The starting design is a 63-residue minibinder that lays its first helix across the Mini-circle protein of Actinomycetes.

Target: MSMDDAPTPAGTSAAVPSDGPAGSAPTVAAYLAVADEAFDGIEAVLALLDDDSVNRTPLPGTVNTVFALMTHVHGMACYWGGSLIAGERNPRDRASEFRSRGTVAEARDLLDDLRTRLPGWVDIACTEGVRDPHAAGTSRSDAADVTAEWALQHLFHEIAQHSGHMEICRDLVLAD

Starting binder: MFDFEDEDDREFNKGLIAIIAYLIEKAPSKRAALEILDEAERRFSASLVQRGIASSREKVRRA

Predicted complex (target, then binder):
Amino acid sequence: MSMDDAPTPAGTSAAVPSDGPAGSAPTVAAYLAVADEAFDGIEAVLALLDDDSVNRTPLPGTVNTVFALMTHVHGMACYWGGSLIAGERNPRDRASEFRSRGTVAEARDLLDDLRTRLPGWVDIACTEGVRDPHAAGTSRSDAADVTAEWALQHLFHEIAQHSGHMEICRDLVLAD
Amino acid sequence: MFDFEDEDDREFNKGLIAIIAYLIEKAPSKRAALEILDEAERRFSASLVQRGIASSREKVRRA
Repeated sequence: MSMDDAPTPAGTSAAVPSDGPAGSAPTVAAYLAVADEAFDGIEAVLALLDDDSVNRTPLPGTVNTVFALMTHVHGMACYWGGSLIAGERNPRDRASEFRSRGTVAEARDLLDDLRTRLPGWVDIACTEGVRDPHAAGTSRSDAADVTAEWALQHLFHEIAQHSGHMEICRDLVLAD
Repeated sequence: MFDFEDEDDREFNKGLIAIIAYLIEKAPSKRAALEILDEAERRFSASLVQRGIASSREKVRRA
């Protein structure tokens, strides 16, 4: 039998959730480097704010405060990385995130919590895949259908987008 | 079917669209407004936000 006629293994393409790991050790390092860049951006935002400005919106009537954005980033990352990928129990009240208020120190604690936990989530995604595809904590109906790589890419995309969002909020609030 | 926009971001994205529109209204010139829109378009990929940027760009071009 010729090796050239062997069928390609069925599991080589992207498929339904929980079908395998997202990548290798070099891929893990790349994910963590991207995440660290975004986290450094958020730290730089928080460094310029105080307990008043961290809760101020640039436009009255909007929910867009740096503190609320940080709470949202933490909640969504705990869902995608913690609950879905790692199988953790992370209760989440998504609606309260928009209304959350607190101190810069509390916002920094949320950021530091993510820095501490994210490497373990990435390792699980890259070596195992998704542990709990039915994890609660999102309004998305398609969360059970994602791959581990999609979940990581979405998580990093969201962190980066909201980091940029926080920069705009900081700049505008401080210019007032 | 994977939606490009995350529904959990909706309230923040609506606020972001409103903030961008406010910045456009304050802009000292049409050129400055278009530069703000160009920057926002590069930074934010959510489809709701991109549609808001396109709407604001059309208003600026008509002015």

Every structure and effect on binding here is computed from a predicted interface, not measured. Of the residues named, those numbered below 50 are the binder's and the rest are the target's.

On the binder's first helix, D8 forms salt bridges with target R92 and R94, D9 hydrogen-bonds to H72 and H162, and F12 nestles among V63, N64, A68, L69, H72 and F98. After the second helix, binder F44 and S45 meet the target helix spanning H157 to I168. Each trial alters the template, the best design so far.

Problem: Which word fits the predicted binding of I19L/A32E/S45Y, stronger or weaker?

Solution: Far weaker. In the template, I19 rests against target P58, L59 and N64, S45 hydrogen-bonds to H157 and Q161, and A32 on the second helix has no steady partner. The variant cannot be placed reliably, so its contacts cannot tell us which substitution is responsible.

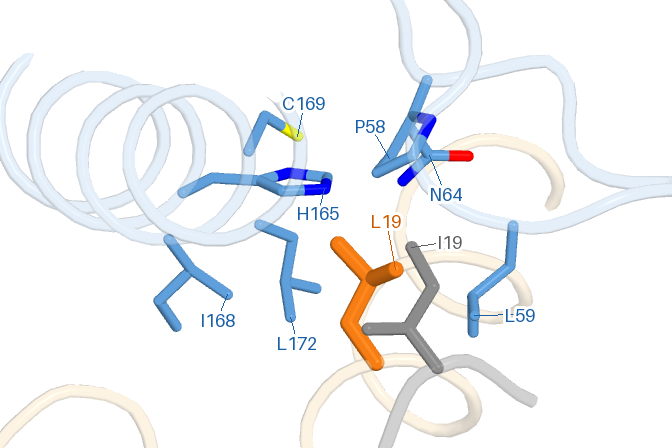
I19L near target P58, L59 and N64, with the old side chain gray, the new one orange and target residues blue. Dashes in these pictures mark polar contacts in a single prediction; the text goes by what most predictions agree on, which may be fewer bonds.

Problem: Is E5D/F12L predicted to be a poorer binder than the template?

Solution: No, about equivalent, and the template stays. Leucine keeps the backbone hydrogen bond to target N64 and contact with V63, L69 and H72, but loses A68 and F98. Position 5, in the opening loop, gives up only a faint touch on R140. A smaller hydrophobic side chain seems tolerable at 12.

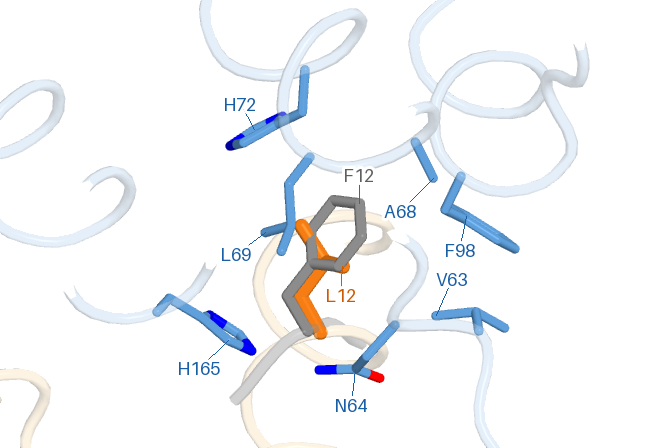
F12L among target V63, N64, A68, L69, H72 and F98.

Problem: Does E7I/F12L disrupt the modelled association with the target?

Solution: Yes, severely, and no dependable pose emerges. E7, on the first helix, only grazes target S139. Since F12L is tolerated alongside E5D, suspicion falls on the isoleucine or its pairing with L12, though so faint a contact does not explain the damage.

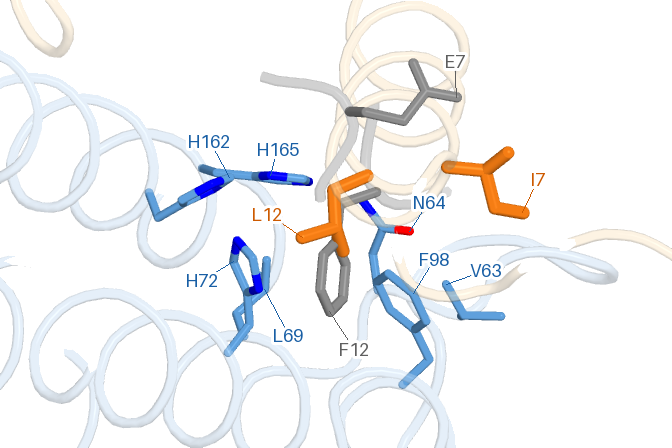
F12L and E7I with target N64, L69, H72 and F98.

Problem: Should we expect stronger or weaker binding from F2M/F44Y/S45N?

Solution: Weaker. Y44 keeps its packing against target G164, H165 and I168 and adds hydrogen bonds to the target backbone, while binder M2 and F4 reach W150. N45, however, merely leans on H157, losing the serine's hydrogen bonds to H157 and Q161. That loss may outweigh the gains, but no substitution is isolated.

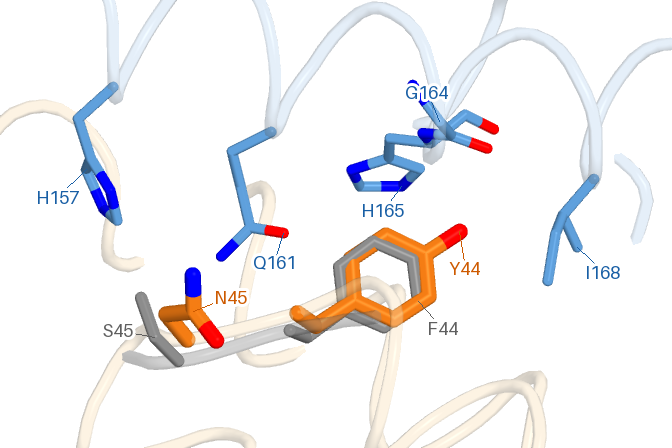
F44Y and S45N beside target H157, Q161, G164, H165 and I168.

Problem: Is E5Q/F12E/L16F a poorer binder in the prediction?

Solution: Yes, far poorer, with no trustworthy placement. Position 5 has little contact to lose, but F12E puts a charge where a ring fills a largely hydrophobic pocket, and L16F enlarges the residue lying on target H165. Burying a carboxylate is a plausible, unproven cause.

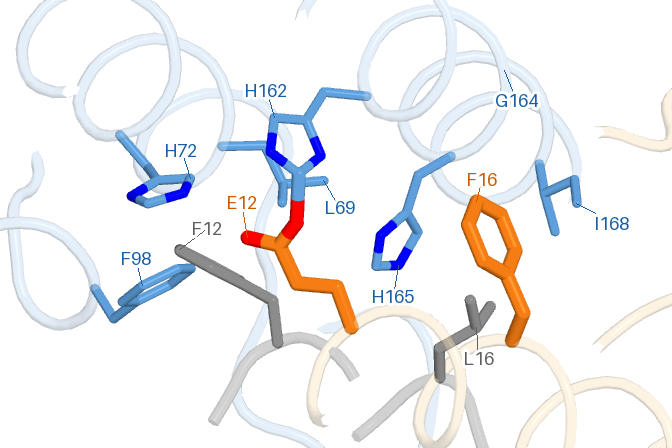
F12E and L16F with target L69, H72, F98 and H165.

Problem: Does F4D/A18R disrupt the predicted association?

Solution: No, it promotes it, and this becomes the template. F4 has no steady partner, whereas D4 hydrogen-bonds to target S141 and, through its backbone, R140, despite the like charge of D142 nearby. On the first helix, A18 hardly reaches the target, while the longer R18 lies against T62 and bonds to the P60 backbone. Either substitution could supply the gain.

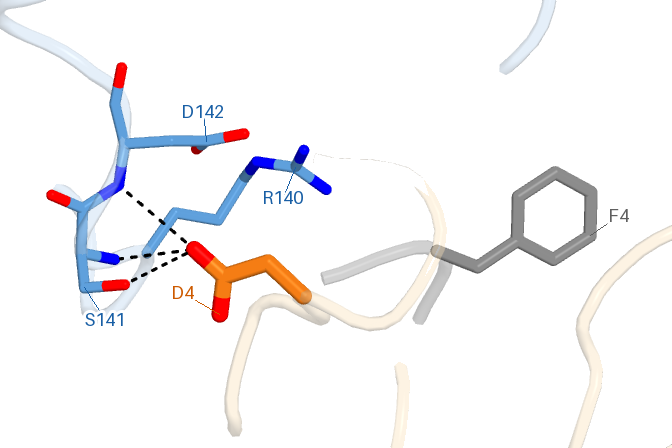
F4D near target R140, S141 and D142, with the old binder laid onto the new pose.

Problem: Is computed binding stronger or weaker with E7D/L16H/R18K?

Solution: Weaker. D7 retains a backbone bond to target S139, and H16 adds hydrogen bonds to N64 and H165. But K18 loses the arginine's bond to P60, and binder L23 and F44 lose contact with L172 and G164 respectively. The new polar contacts apparently fail to repay those losses.

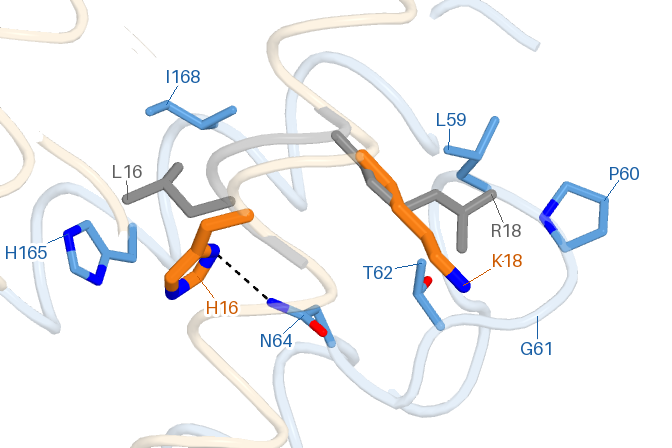
R18K and L16H with target P60, T62, N64 and H165.

Problem: Is I19E expected to bind more poorly than the template?

Solution: No, better, and it is carried forward. The glutamate still lies against target P58 and L59, reaches L172, and hydrogen-bonds to N64 and H165. Elsewhere, binder L23 gains I168 while F12 loses V63. Glutamate probably suits this mixed site because its methylenes preserve packing while its carboxylate engages polar groups that isoleucine cannot.

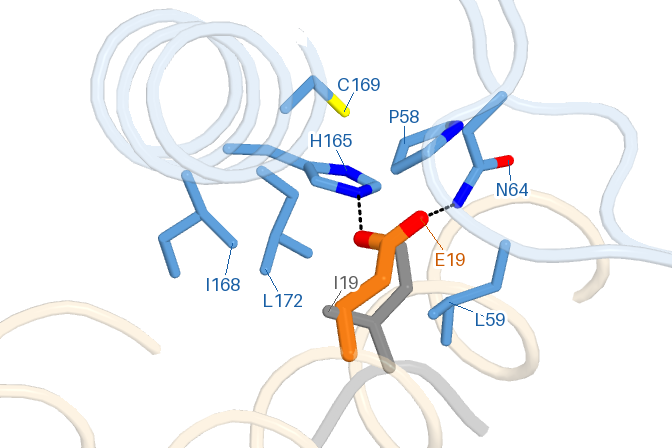
I19E among target P58, L59, N64, H165 and L172.

Problem: Does E5D alone disrupt the modelled association?

Solution: No, association is essentially unaffected, and the template stays. This loop residue keeps its charge and trades a glancing contact with target R140 for one with S139, so its length seems to matter little.

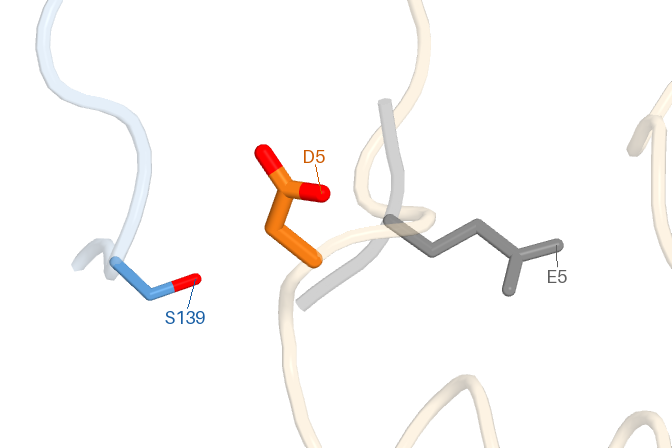
E5D near target S139, with the old binder overlaid on the new pose.

Problem: Which describes the predicted binding of K14E, stronger or weaker?

Solution: Neither; it is about equal, and K14 stays. Although position 14 lies on the first helix, neither side chain holds on to the target, which probably explains why reversing the charge does so little.

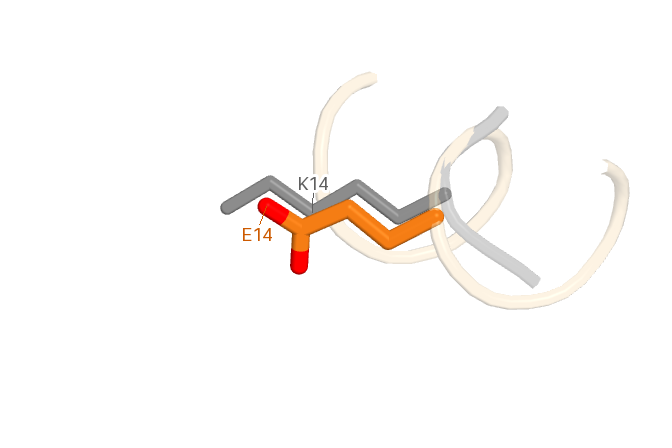
K14E, with no target residue close enough to draw.

Problem: Is F2H modelled as a poorer binder than the template?

Solution: No, an equivalent one, and F2 stays. Neither ring finds a lasting target partner from this spot in the opening loop.

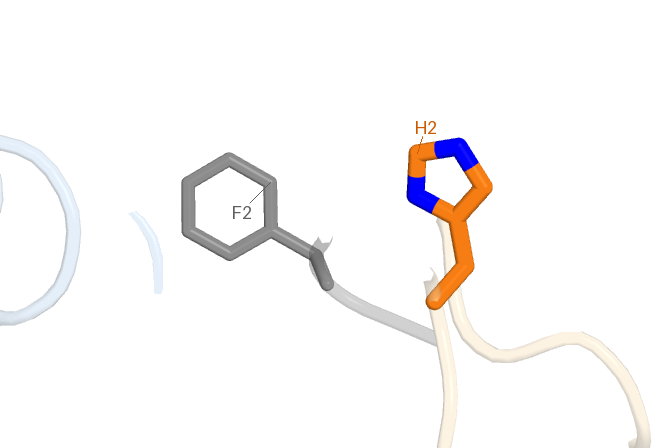
F2H, with the old binder laid onto the new pose and no target residue near enough to draw.

Problem: Does F2W/F12V/E19T disrupt the computed association?

Solution: Yes, greatly. W2, like F2, has no steady contact. V12 stays in the pocket, exchanging target A68 for H162. T19 loses the hydrogen bonds to N64 and H165 and only skims its hydrophobic neighbours, while binder L23 leaves I168. Threonine is probably too short, though the two β-branched residues may also strain the helix.

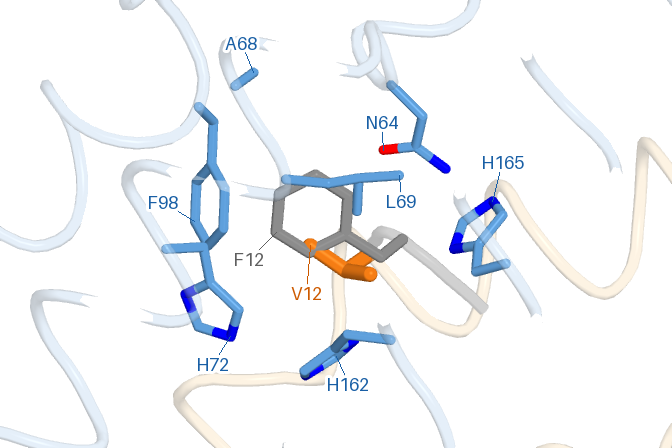
F12V among target A68, L69, H72, F98 and H162.

Problem: Is D8H/R18Y/F44S predicted to bind more strongly or more weakly?

Solution: Far more weakly. H8 touches target R94, A95 and F98 and bonds to the R94 backbone, but forfeits the salt bridge. Y18 loses the bond to P60, and the small S44 abandons G164, H165 and I168, while its neighbour S45 loses its bond to Q161. Three anchors change together, so the blame cannot be divided.

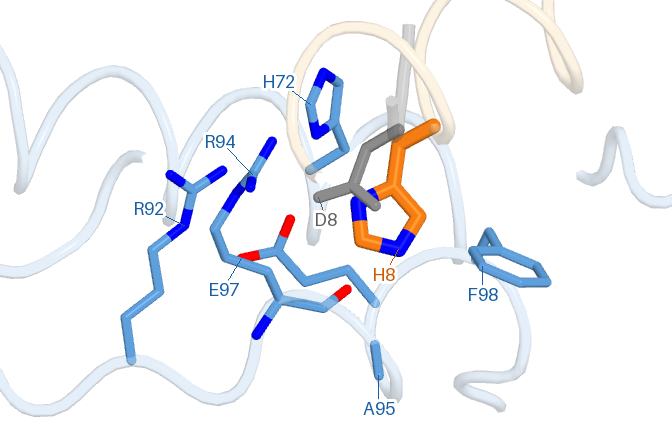
D8H beside target R92, R94, A95, E97 and F98.

Problem: Is M1F/D4Q/F12Y a poorer binder in the model?

Solution: Yes, much poorer. Positions 1 and 4 both lose touch with target R140. Y12 hydrogen-bonds to the F98 backbone but leaves A68 and H72, while binder D9 loses its bond to H72 and takes over the R94 salt bridge from D8. The added hydroxyl may shift the helix, though the loop substitutions could contribute.

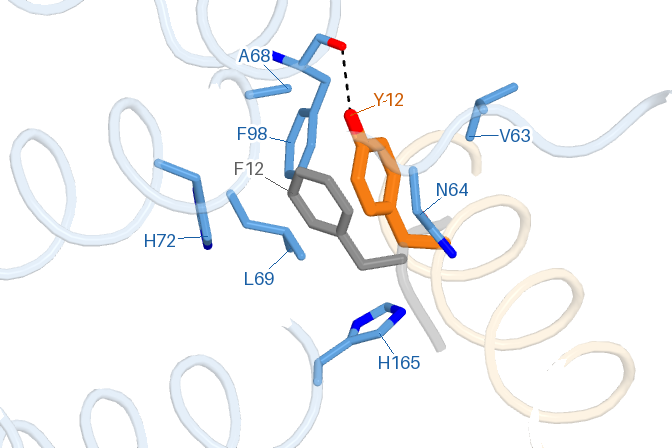
F12Y among target N64, A68, L69, H72 and F98.

Problem: Does D4F/K26Q/S47R disrupt the predicted association?

Solution: No, association is promoted, and this becomes the template. Position 4 leaves target R140 and the like-charged D142, and the restored phenylalanine settles against W150, Q153, H154 and H157, its backbone bonding to H154. Positions 26 and 47, on the first and third helices, have no steady target contact before or after. The ring is the likeliest contributor, but it is not tested alone and lacks these contacts in the starting design, so context seems to matter.

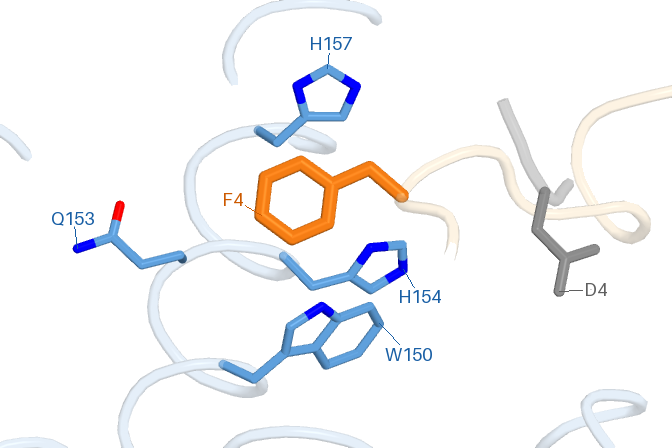
D4F with target W150, Q153, H154 and H157, the old binder overlaid on the new pose.

Problem: Does E11P make modelled binding stronger or weaker?

Solution: Neither; it is about equal, and E11 stays. Both residues rest against target F98. Proline often breaks helices, but may be tolerated here because it falls early in the helix.

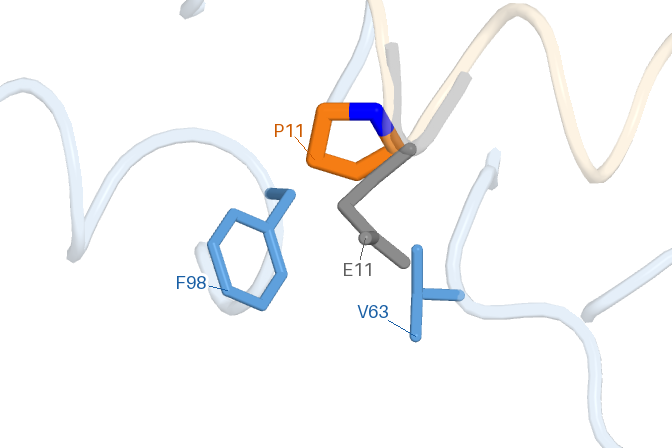
E11P beside target V63 and F98.

The best design overall carries A18R/I19E/K26Q/S47R, with position 4 back at phenylalanine. Its interface is confidently modelled, and it is predicted to bind far better than the start.

Final binder: MFDFEDEDDREFNKGLIREIAYLIEQAPSKRAALEILDEAERRFSARLVQRGIASSREKVRRA

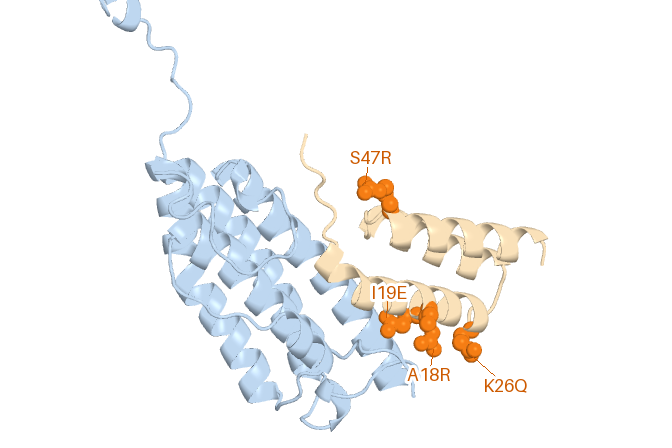
The whole final complex, with the target pale blue, the binder pale orange and side chains that differ from the start as orange spheres.

What, then, does this target want? The predictions favor a helix that mixes polar anchors with hydrophobic packing: acidic D8 facing target R94, D9 facing H72 and H162, and phenylalanine at 12, where leucine also seems acceptable. The clearest preference is glutamate at 19, which both packs and hydrogen-bonds to target N64 and H165. Evidence from combined substitutions also favors arginine at 18 for the P60 backbone, phenylalanine at 44 against G164 to I168, serine at 45 for H157, and phenylalanine at 4 when it can reach W150 and H154.

The predictions disfavor combinations that put glutamate, valine or tyrosine at 12, place isoleucine at 7, remove the acid at 8, shorten 19 or 44, or replace L16, R18 or S45. They are largely indifferent to the single substitutions tried at binder positions 2, 5, 11 and 14.